# Fitting a minibinder to the nuclease RuvC

How does a small protein hold a surface where exposed hydrocarbon lies among long, flexible, charged side chains? It must cover the nonpolar parts without stripping water from charges that it cannot pair. That was the problem posed by this site on the crossover junction endodeoxyribonuclease RuvC, from an unclassified Elusimicrobiota bacterium. All structures and outcomes here were computed, and experiments might show something different.

Target sequence: MIILGVDPGFGITGYGLVECRPEDFSRPSLVEAGILKTPKDLPLGGRLLQIYDGLRKLICEFRPGAVAVEDIFSVHGFPRSAILIGHIRGTALLAAAQESVPVFSYYPLQVKKALIGNGNATKVQVQRMVQTVLGLDAPPRPDDLSDALAVALCHAGHLRIDRKLRTAGALEAGVRA

Starting binder, 74 residues: MTLAEIVREAIADLSPAEQNRAALIVAAHRRGLDPSDPAFAALYEYDEESGRFVNLRNGEKYDLEQFIALFERE

Predicted complex (target, then binder):
Amino acid sequence: MIILGVDPGFGITGYGLVECRPEDFSRPSLVEAGILKTPKDLPLGGRLLQIYDGLRKLICEFRPGAVAVEDIFSVHGFPRSAILIGHIRGTALLAAAQESVPVFSYYPLQVKKALIGNGNATKVQVQRMVQTVLGLDAPPRPDDLSDALAVALCHAGHLRIDRKLRTAGALEAGVRA
Amino acid sequence: MTLAEIVREAIADLSPAEQNRAALIVAAHRRGLDPSDPAFAALYEYDEESGRFVNLRNGEKYDLEQFIALFERE
């Protein structure tokens, strides 16, 4: 299974594609990673369209089994930037829905806890863990790209745990009204 | 076997951080939710400082087995 990780950003949106084999979710491999930049002089609608088109192209080309997107952690102080990132996140949700690909959302705290075991992990610690898990020669750059890979790896960890729980029958008695 | 016993056996070989994540996955699933769903994430989390799961509304704290047991009932 290929997982597309997305780090929504107004000027730069990061993406990372990792492959997880069914027999070993603990050893993901890098497929591709990069950034989607938009011209600063485009109106918002045009910038959103370019990001949407870029994400659609990635989904159509690589056929991921899941899209993992960093969610907005709502904290007082910067509501305008949160709204703009919310628009970018919306293009990822729409692109995935158009191709019937399920979307999974993770707060930054959840990503850090999943990769490092510590919600207070630094960006450098996350970058080094991404480098180590994927077997990269150098820490991934820029930060937006490494954050996109981190959210993809967070979802890979979720899939591994989910599979163990399902095999044990821990999730089959789950949903009750 | 209880849900807590099933879960503990299934995750015994996982790291402590992964076991905590597994407990949150099970708890959210019992409510028909994803662990990141605001309806769940606003109520429950693992508190690294105390080493326990916390009900964020009332401050009640649980170890892993106690936490899973909260979600066994209907």
């Amino acid at each position: 299974m290929i997982i597309l990780g997305v780090d929504p950003g107004f000027g730069i949106t990061g993406y990372g594609l990792v492959e997880c084999r069914p027999e070993d979710f603990s050893r993901p491999s890098l497929v591709e990673a990069g950034i989607l930049k938009t011209p600063k002089d485009l109106p918002l609608g045009g910038r959103l369209l370019q990001i949407y088109d870029g994400l659609r192209k990635l989904i159509c080309e690589f056929r991921p089994g899941a899209v993992a997107v960093e969610d907005i952690f709502s904290v007082h102080g910067f509501p305008r930037s949160a709204i703009l990132i919310g628009h970018i996140r919306g293009t990822a949700l729409l692109a995935a829905a158009q191709e019937s690909v399920p979307v999974f959302s993770y707060y930054p705290l959840q990503v850090k806890k999943a990769l490092i075991g510590n919600g207070n992990a630094t960006k450098v610690q996350v970058q080094r863990m991404v480098q180590t898990v994927l077997g990269l020669d150098a820490p991934p750059r820029p930060d937006d790209l490494s954050d996109a890979l981190a959210v993809a790896l967070c979802h890979a960890g979720h899939l591994r745990i989910d599979r163990k729980l399902r095999t044990a029958g821990a999730l089959e008695a789950g949903v009750r009204a | 076997m209880t849900l807590a016993e099933i879960v503990r056996e299934a995750i015994a070989d996982l790291s402590p951080a992964e076991q905590n994540r597994a407990a949150l996955i099970v708890a959210a699933h019992r409510r028909g939710l994803d662990p990141s769903d605001p309806a769940f994430a606003a109520l429950y989390e693992y508190d690294e400082e105390s080493g326990r799961f916390v009900n964020l509304r009332n401050g009640e704290k649980y170890d892993l087995e106690q936490f899973i047991a909260l979600f066994e009932r209907e």

The binder's first two helices lay along the target's last helix and the tail beyond it, from His158 to Leu171, while its loops reached toward the target's Ser105 and Lys113. Each candidate was made from, and compared with, the best design so far, called the parent.

## Ser36Thr

The binder's Ser36, in a loop, formed a hydrogen bond to the backbone of the target's Ser105. On this prediction, Ser36Thr made binding stronger, and the candidate became the parent.

Threonine kept the hydrogen bond and also rested against the target's Tyr106 and Gln110. Its extra methyl group probably covered a little more surface without sacrificing the hydroxyl.

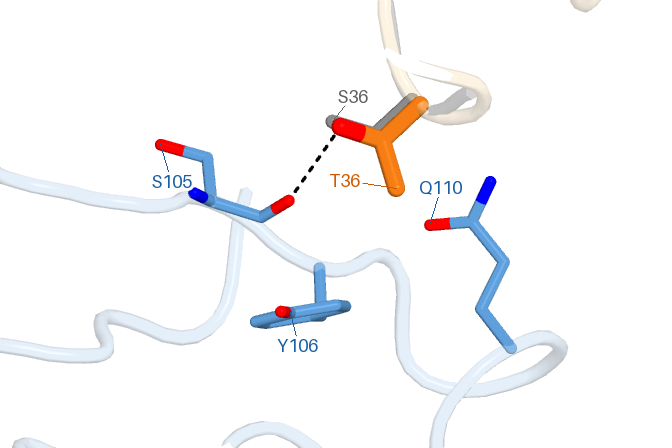
Ser36Thr beside the target's Ser105, Tyr106 and Gln110, with the old side chain gray, the new one orange and target residues blue. These views use one predicted model apiece and draw its polar contacts as dashes; the text follows the consensus of the predictions, so the two can differ.

## Ala10Ser

Ala10, in the binder's first helix, only grazed the target's Lys164 and Ala168. With Ala10Ser, the predicted association was disfavored relative to the parent, which stayed in place.

Serine brushed the same residues and Leu165 but found no hydrogen-bond partner on the target. The contacts explain little, though serine's lower helix propensity may have mattered.

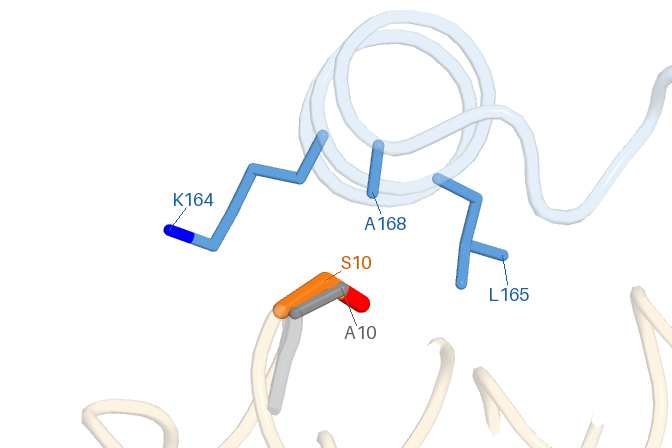
Ala10Ser with the target's Lys164, Leu165 and Ala168.

## Ala22Tyr + Arg30Trp + Pro35Thr + Glu48Asn

In the binder's second helix, Ala22 sat against the target's Leu165, and Arg30 just reached its Arg176. In the binder's loops, Pro35 lay on the target's His158 and Glu48 formed a salt bridge with its Lys113. Together, these edits strongly disfavored binding in the model and were dropped.

The candidate could not be placed reliably on the target. Crowding by two large rings, a loosened loop or the lost charge pair could each have contributed.

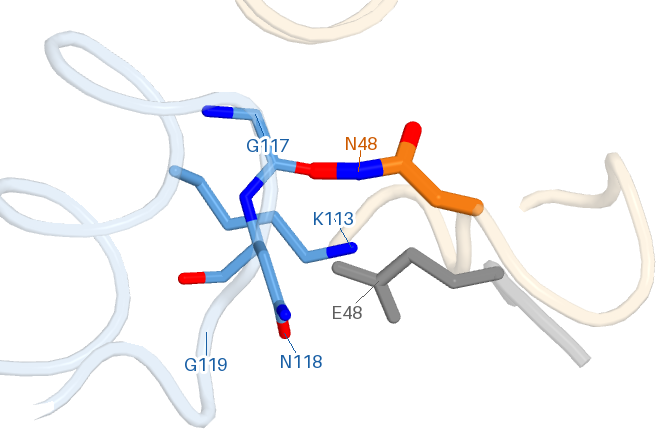
Glu48Asn with the target's Lys113, Gly117, Asn118 and Gly119.

## Asp13Gln

Asp13, in the loop after the binder's first helix, made a salt bridge with the target's Lys164. In silico, Asp13Gln lowered the expected affinity, and the parent was kept.

Glutamine made no lasting contact with the target. A neutral amide evidently could not replace the attraction between a carboxylate and this exposed lysine.

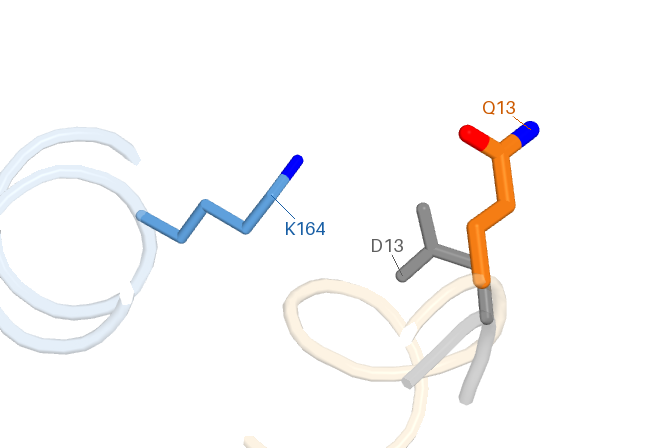
Asp13Gln with the target's Lys164.

## Leu3Met

Leu3, near the start of the binder's first helix, rested on Ala170 in the target's tail. The Leu3Met variant was predicted to bind less tightly than the parent and was set aside.

Methionine only skimmed Ala170, and the binder's Thr36 lost touch with the target's Gln110. Branched leucine may cover this small nonpolar spot better than a more flexible chain does.

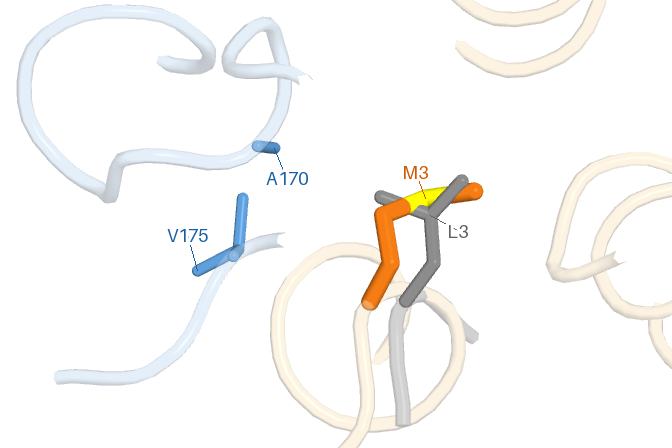
Leu3Met with the target's Ala170 and Val175.

## Leu3Glu + Ala10Met + Asp13Glu + Glu48Thr

The binder's Leu3 covered the target's Ala170, and Ala10 lay at the fringe of its Lys164 and Ala168. The binder's Asp13 and Glu48 paired with the target's Lys164 and Lys113, respectively. These edits seemed to diminish predicted affinity greatly, and none was kept.

No dependable arrangement of the complex emerged. Putting a charge at a nonpolar contact and removing Lys113's acidic partner are both plausible causes, but the effects cannot be separated.

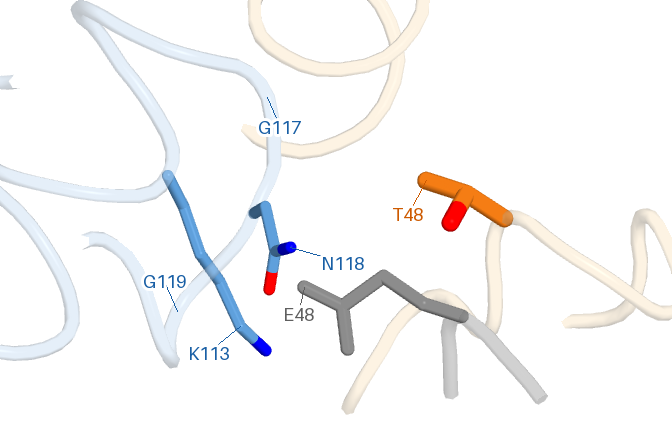
Glu48Thr, with the variant laid onto the parent's pose, near the target's Lys113, Gly117, Asn118 and Gly119.

## Ala17Asp + His29Asp + Ala41Arg + Glu48Asp

In the binder's second helix, Ala17 lightly touched the target's Gly117, while His29 lay against its Leu171 and hydrogen-bonded to that residue's backbone. Ala41, in the third helix, had no stable target contact, and Glu48 paired with the target's Lys113. On this prediction, the combination made binding stronger, and all four edits passed into the new parent.

Asp17 formed a salt bridge with Lys113, and Asp48 preserved the existing one. Asp29 stayed on Leu171 and hydrogen-bonded to the backbone of the target's Glu172 and Ala173, despite the nearby like charge of Glu172. Arg41 formed a salt bridge with the target's Asp71, lay along Tyr107, and hydrogen-bonded to Tyr107, Gln110 and the Ser105 backbone.

Elsewhere, the binder's Arg30 paired with Glu172, perhaps offsetting the repulsion, and its Asp34 met the target's Phe104. The binder's Arg21 eased away from the target's Cys154 and His158, and Thr36 from Gln110. Better charge matching probably outweighed these losses, although this candidate alone could not apportion the credit.

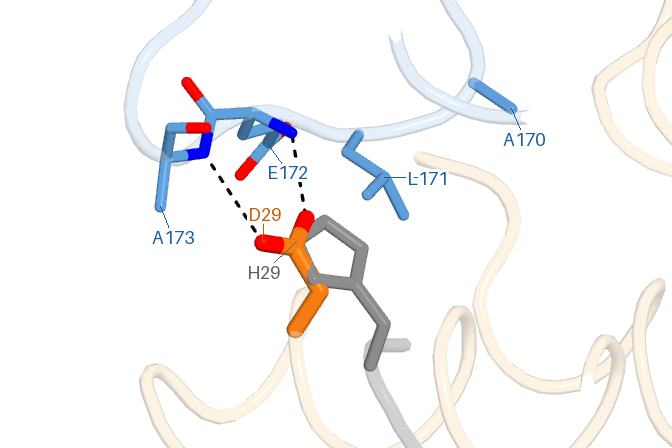
His29Asp with the target's Ala170, Leu171, Glu172 and Ala173.

## Arg21Lys + Ala22Ile + Thr36Ser + Asp48Arg

The binder's Arg21 hydrogen-bonded to the backbone of the target's Cys154 and leaned on its Ile161. The binder's Ala22 met the target's Leu165, Thr36 lay against Ser105 and Tyr106, and Asp48 paired with Lys113. For the binder carrying these edits, the computed association was heavily disfavored, so the parent stood.

The model gave no trustworthy binding geometry. Arg48 would have faced Lys113 with a like charge, and Ser36 undid an earlier gain, but neither was tested alone in this parent.

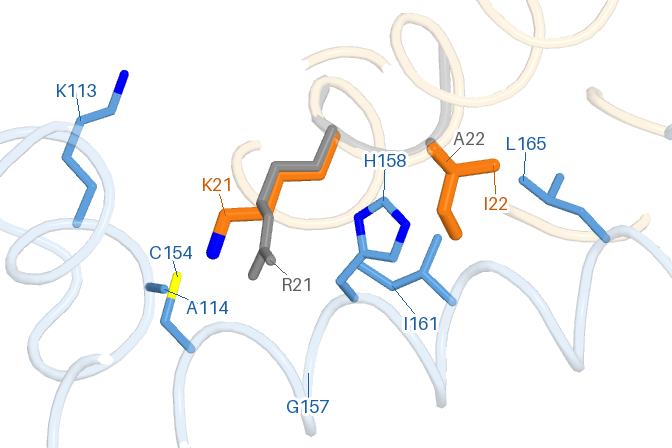
Arg21Lys and Ala22Ile, with the variant laid onto the parent's pose, near the target's Lys113, Ala114, Cys154, Gly157, His158, Ile161 and Leu165.

## Arg21Phe

From the binder's second helix, Arg21 reached the backbone of the target's Cys154 and the side chain of its Ile161. Arg21Phe favored binding in the model, and this candidate became the parent.

The phenyl ring settled against the target's His158, and the binder's Leu14 gained contact with Ile161. Arginine's contacts disappeared, as did the binder's Ala22 contact with Leu165 and a hydrogen bond from its Asp34 to His158. A ring probably suited this partly nonpolar spot because it spared the cost of burying a charge with no acidic target partner.

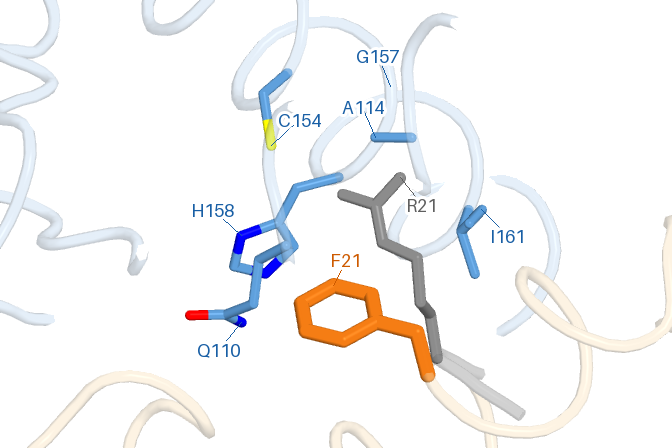
Arg21Phe with the target's Gln110, Ala114, Cys154, Gly157, His158 and Ile161.

## Ile25Ser

Ile25, in the binder's second helix, nestled among the target's His158, Ile161, Leu165 and Leu171. In silico, Ile25Ser lowered the expected affinity and was not retained.

Serine made only glancing contact with the target's Leu165, Leu171 and Arg176. The binder's Ala22 regained Leu165, but its Ile6 lost Ala170. A small polar side chain presumably left this hydrophobic patch underfilled.

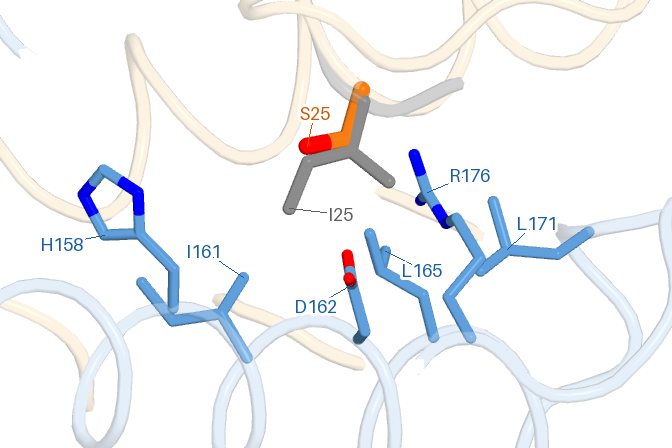
Ile25Ser with the target's His158, Ile161, Asp162, Leu165, Leu171 and Arg176.

## Ile11Phe + Val26Thr + Thr36Trp + Arg41Trp

The binder's Ile11 grazed the target's Leu165, Val26 pressed against that leucine, and Thr36 lay on the target's Tyr106. Arg41 engaged the target's Asp71, Ser105, Tyr107 and Gln110. This variant was predicted to bind far less tightly than the parent and was discarded.

Its position on the target was too uncertain for contacts to be read. Added bulk, a hydroxyl beside Leu165 and the loss of arginine's polar bonds were all possible causes.

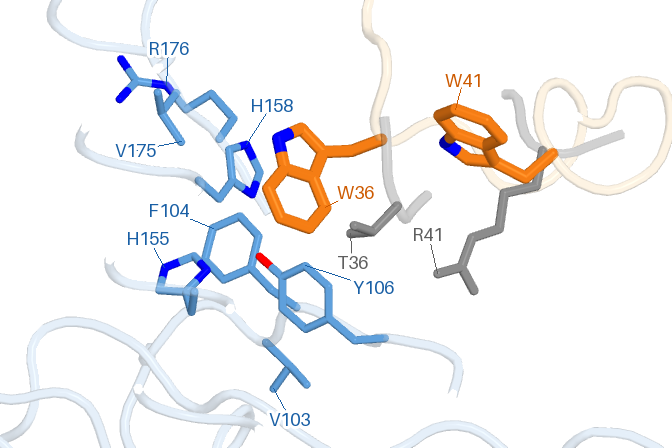
Thr36Trp and Arg41Trp, with the variant laid onto the parent's pose, near the target's Val103, Phe104, Tyr106, His155, His158, Val175 and Arg176.

## Ile11Val + Asp17Ile + Glu18Asn + Thr36Val

The binder's Ile11 lay at the edge of the target's Leu165, and Thr36 on its Tyr106. The binder's Asp17 and Glu18 formed salt bridges with the target's Lys113 and Arg160, respectively, with Glu18 also touching Ile161. The edits seemed to diminish modelled affinity sharply, and the parent remained.

Val11 brushed the target's Lys164 and Leu165, Ile17 lay against Gly117, Asn18 kept Ile161, and Val36 kept Tyr106. The binder's Ala22 regained Leu165. Since nonpolar contact largely survived, the lost salt bridges were the likeliest explanation, though neither was isolated.

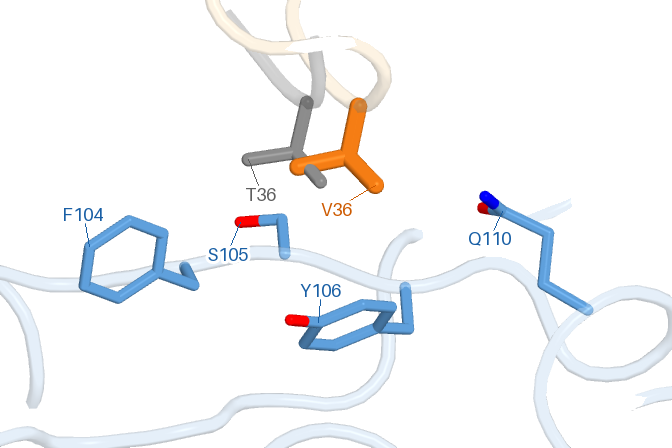
Thr36Val with the target's Phe104, Ser105, Tyr106 and Gln110.

## Ile6Arg + Leu14Met + Arg41Asn + Leu43Gly

The binder's Ile6 covered the target's Ala168 and Ala170, and Leu14 covered its Ile161 and Lys164. In the binder's third helix, Arg41 held its network around the target's Asp71, while Leu43 made no persistent target contact. On this prediction, the edits made binding much weaker, and they were left behind.

Arg6 lay against the target's Ala168 and Gly169, and Met14 kept leucine's partners, but neither Asn41 nor Gly43 held the target. The binder's Arg30 lost contacts with Ala170 and Glu172, and its Asp34 left Phe104, although Ala22 regained Leu165. Losing the Arg41 network probably contributed, and glycine may have destabilized the helix.

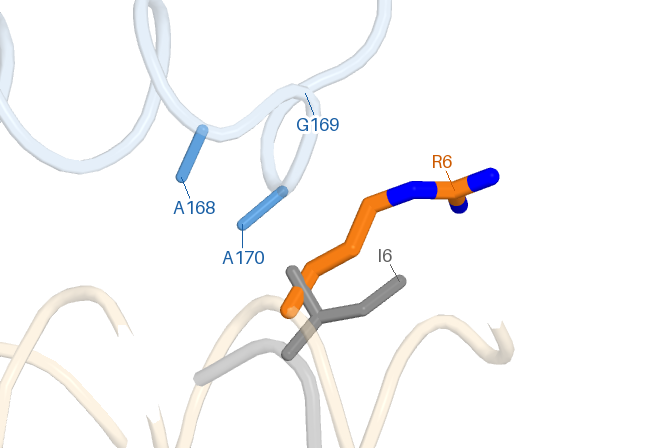
Ile6Arg with the target's Ala168, Gly169 and Ala170.

## Glu74Tyr

Glu74, the binder's last residue, had no sustained contact with the target. With Glu74Tyr, the predicted association was roughly on par with the parent, which was kept.

Tyrosine also stayed clear of the target, which probably explains why so large a chemical change mattered so little.

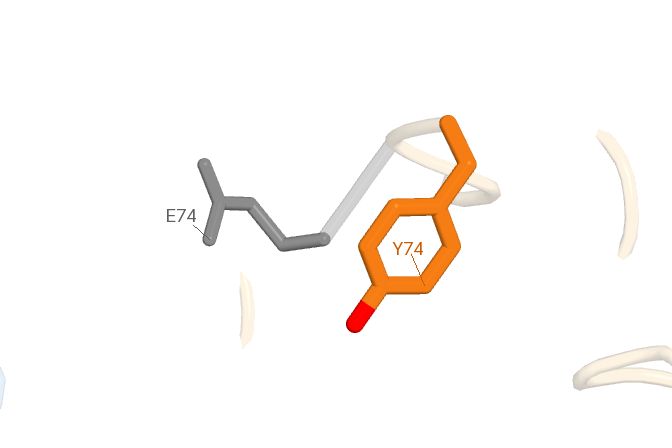
Glu74Tyr, with the parent laid onto the new pose and no target residue close enough to draw.

## Arg41Phe

The binder's Arg41 paired with the target's Asp71, hydrogen-bonded to Gln110 and the Ser105 backbone, and lay along Tyr107. Arg41Phe strongly disfavored binding in the model and was not adopted.

Phenylalanine retained only the contact with Tyr107. This single edit suggested that arginine's charge and hydrogen bonds were what counted here, consistent with the poor predictions for the candidates containing Trp41 or Asn41.

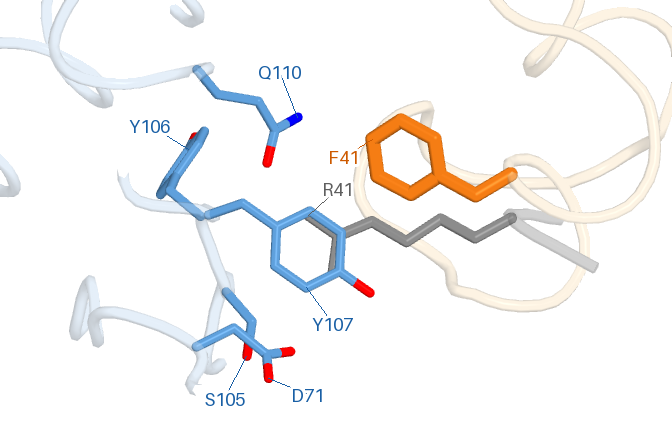
Arg41Phe with the target's Asp71, Ser105, Tyr106, Tyr107 and Gln110.

## What the target asks of a binder

The best design carried Ala17Asp + Arg21Phe + His29Asp + Ser36Thr + Ala41Arg + Glu48Asp. It was predicted to bind far better than the starting binder, with a confidently modelled interface.

Final binder: MTLAEIVREAIADLSPDEQNFAALIVAADRRGLDPTDPAFRALYEYDDESGRFVNLRNGEKYDLEQFIALFERE

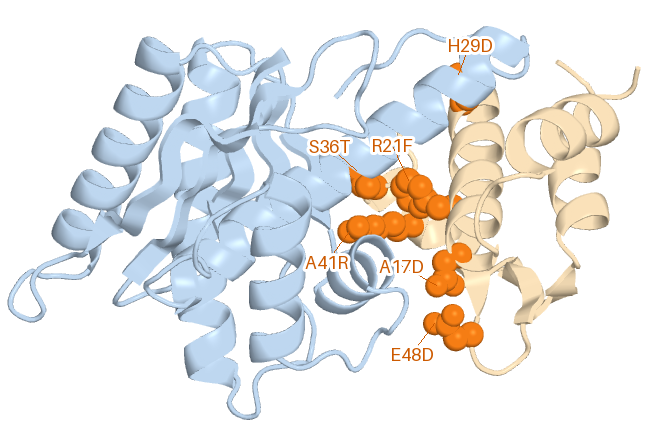
The whole final complex, with the target pale blue, the binder pale orange and side chains that differ from the start as orange spheres.

The predictions favor hydrophobic side chains along the target's last helix and tail: the binder's Ile25 among His158, Ile161, Leu165 and Leu171, its Phe21 on His158, and its Leu3 on Ala170. The binder's Ile6, Leu14 and Val26 extended that surface but were never edited alone. At binder position 36, beside the target's Tyr106, threonine was preferred to serine.

Around this core, the predictions favor matched charges, most clearly the binder's Arg41 at the target's Asp71 and its Asp13 at Lys164. Less directly, they support acids at binder positions 17 and 48 for Lys113 and at 18 for Arg160, with Asp29 and Arg30 holding the target's tail near Glu172.

They argue against neutralizing those charges, putting serine at binder position 10 or 25, or replacing Leu3 with methionine. The same exchange of arginine for phenylalanine raised predicted affinity at position 21 and greatly lowered it at 41, so before replacing a charge, check whether the target offers it a partner.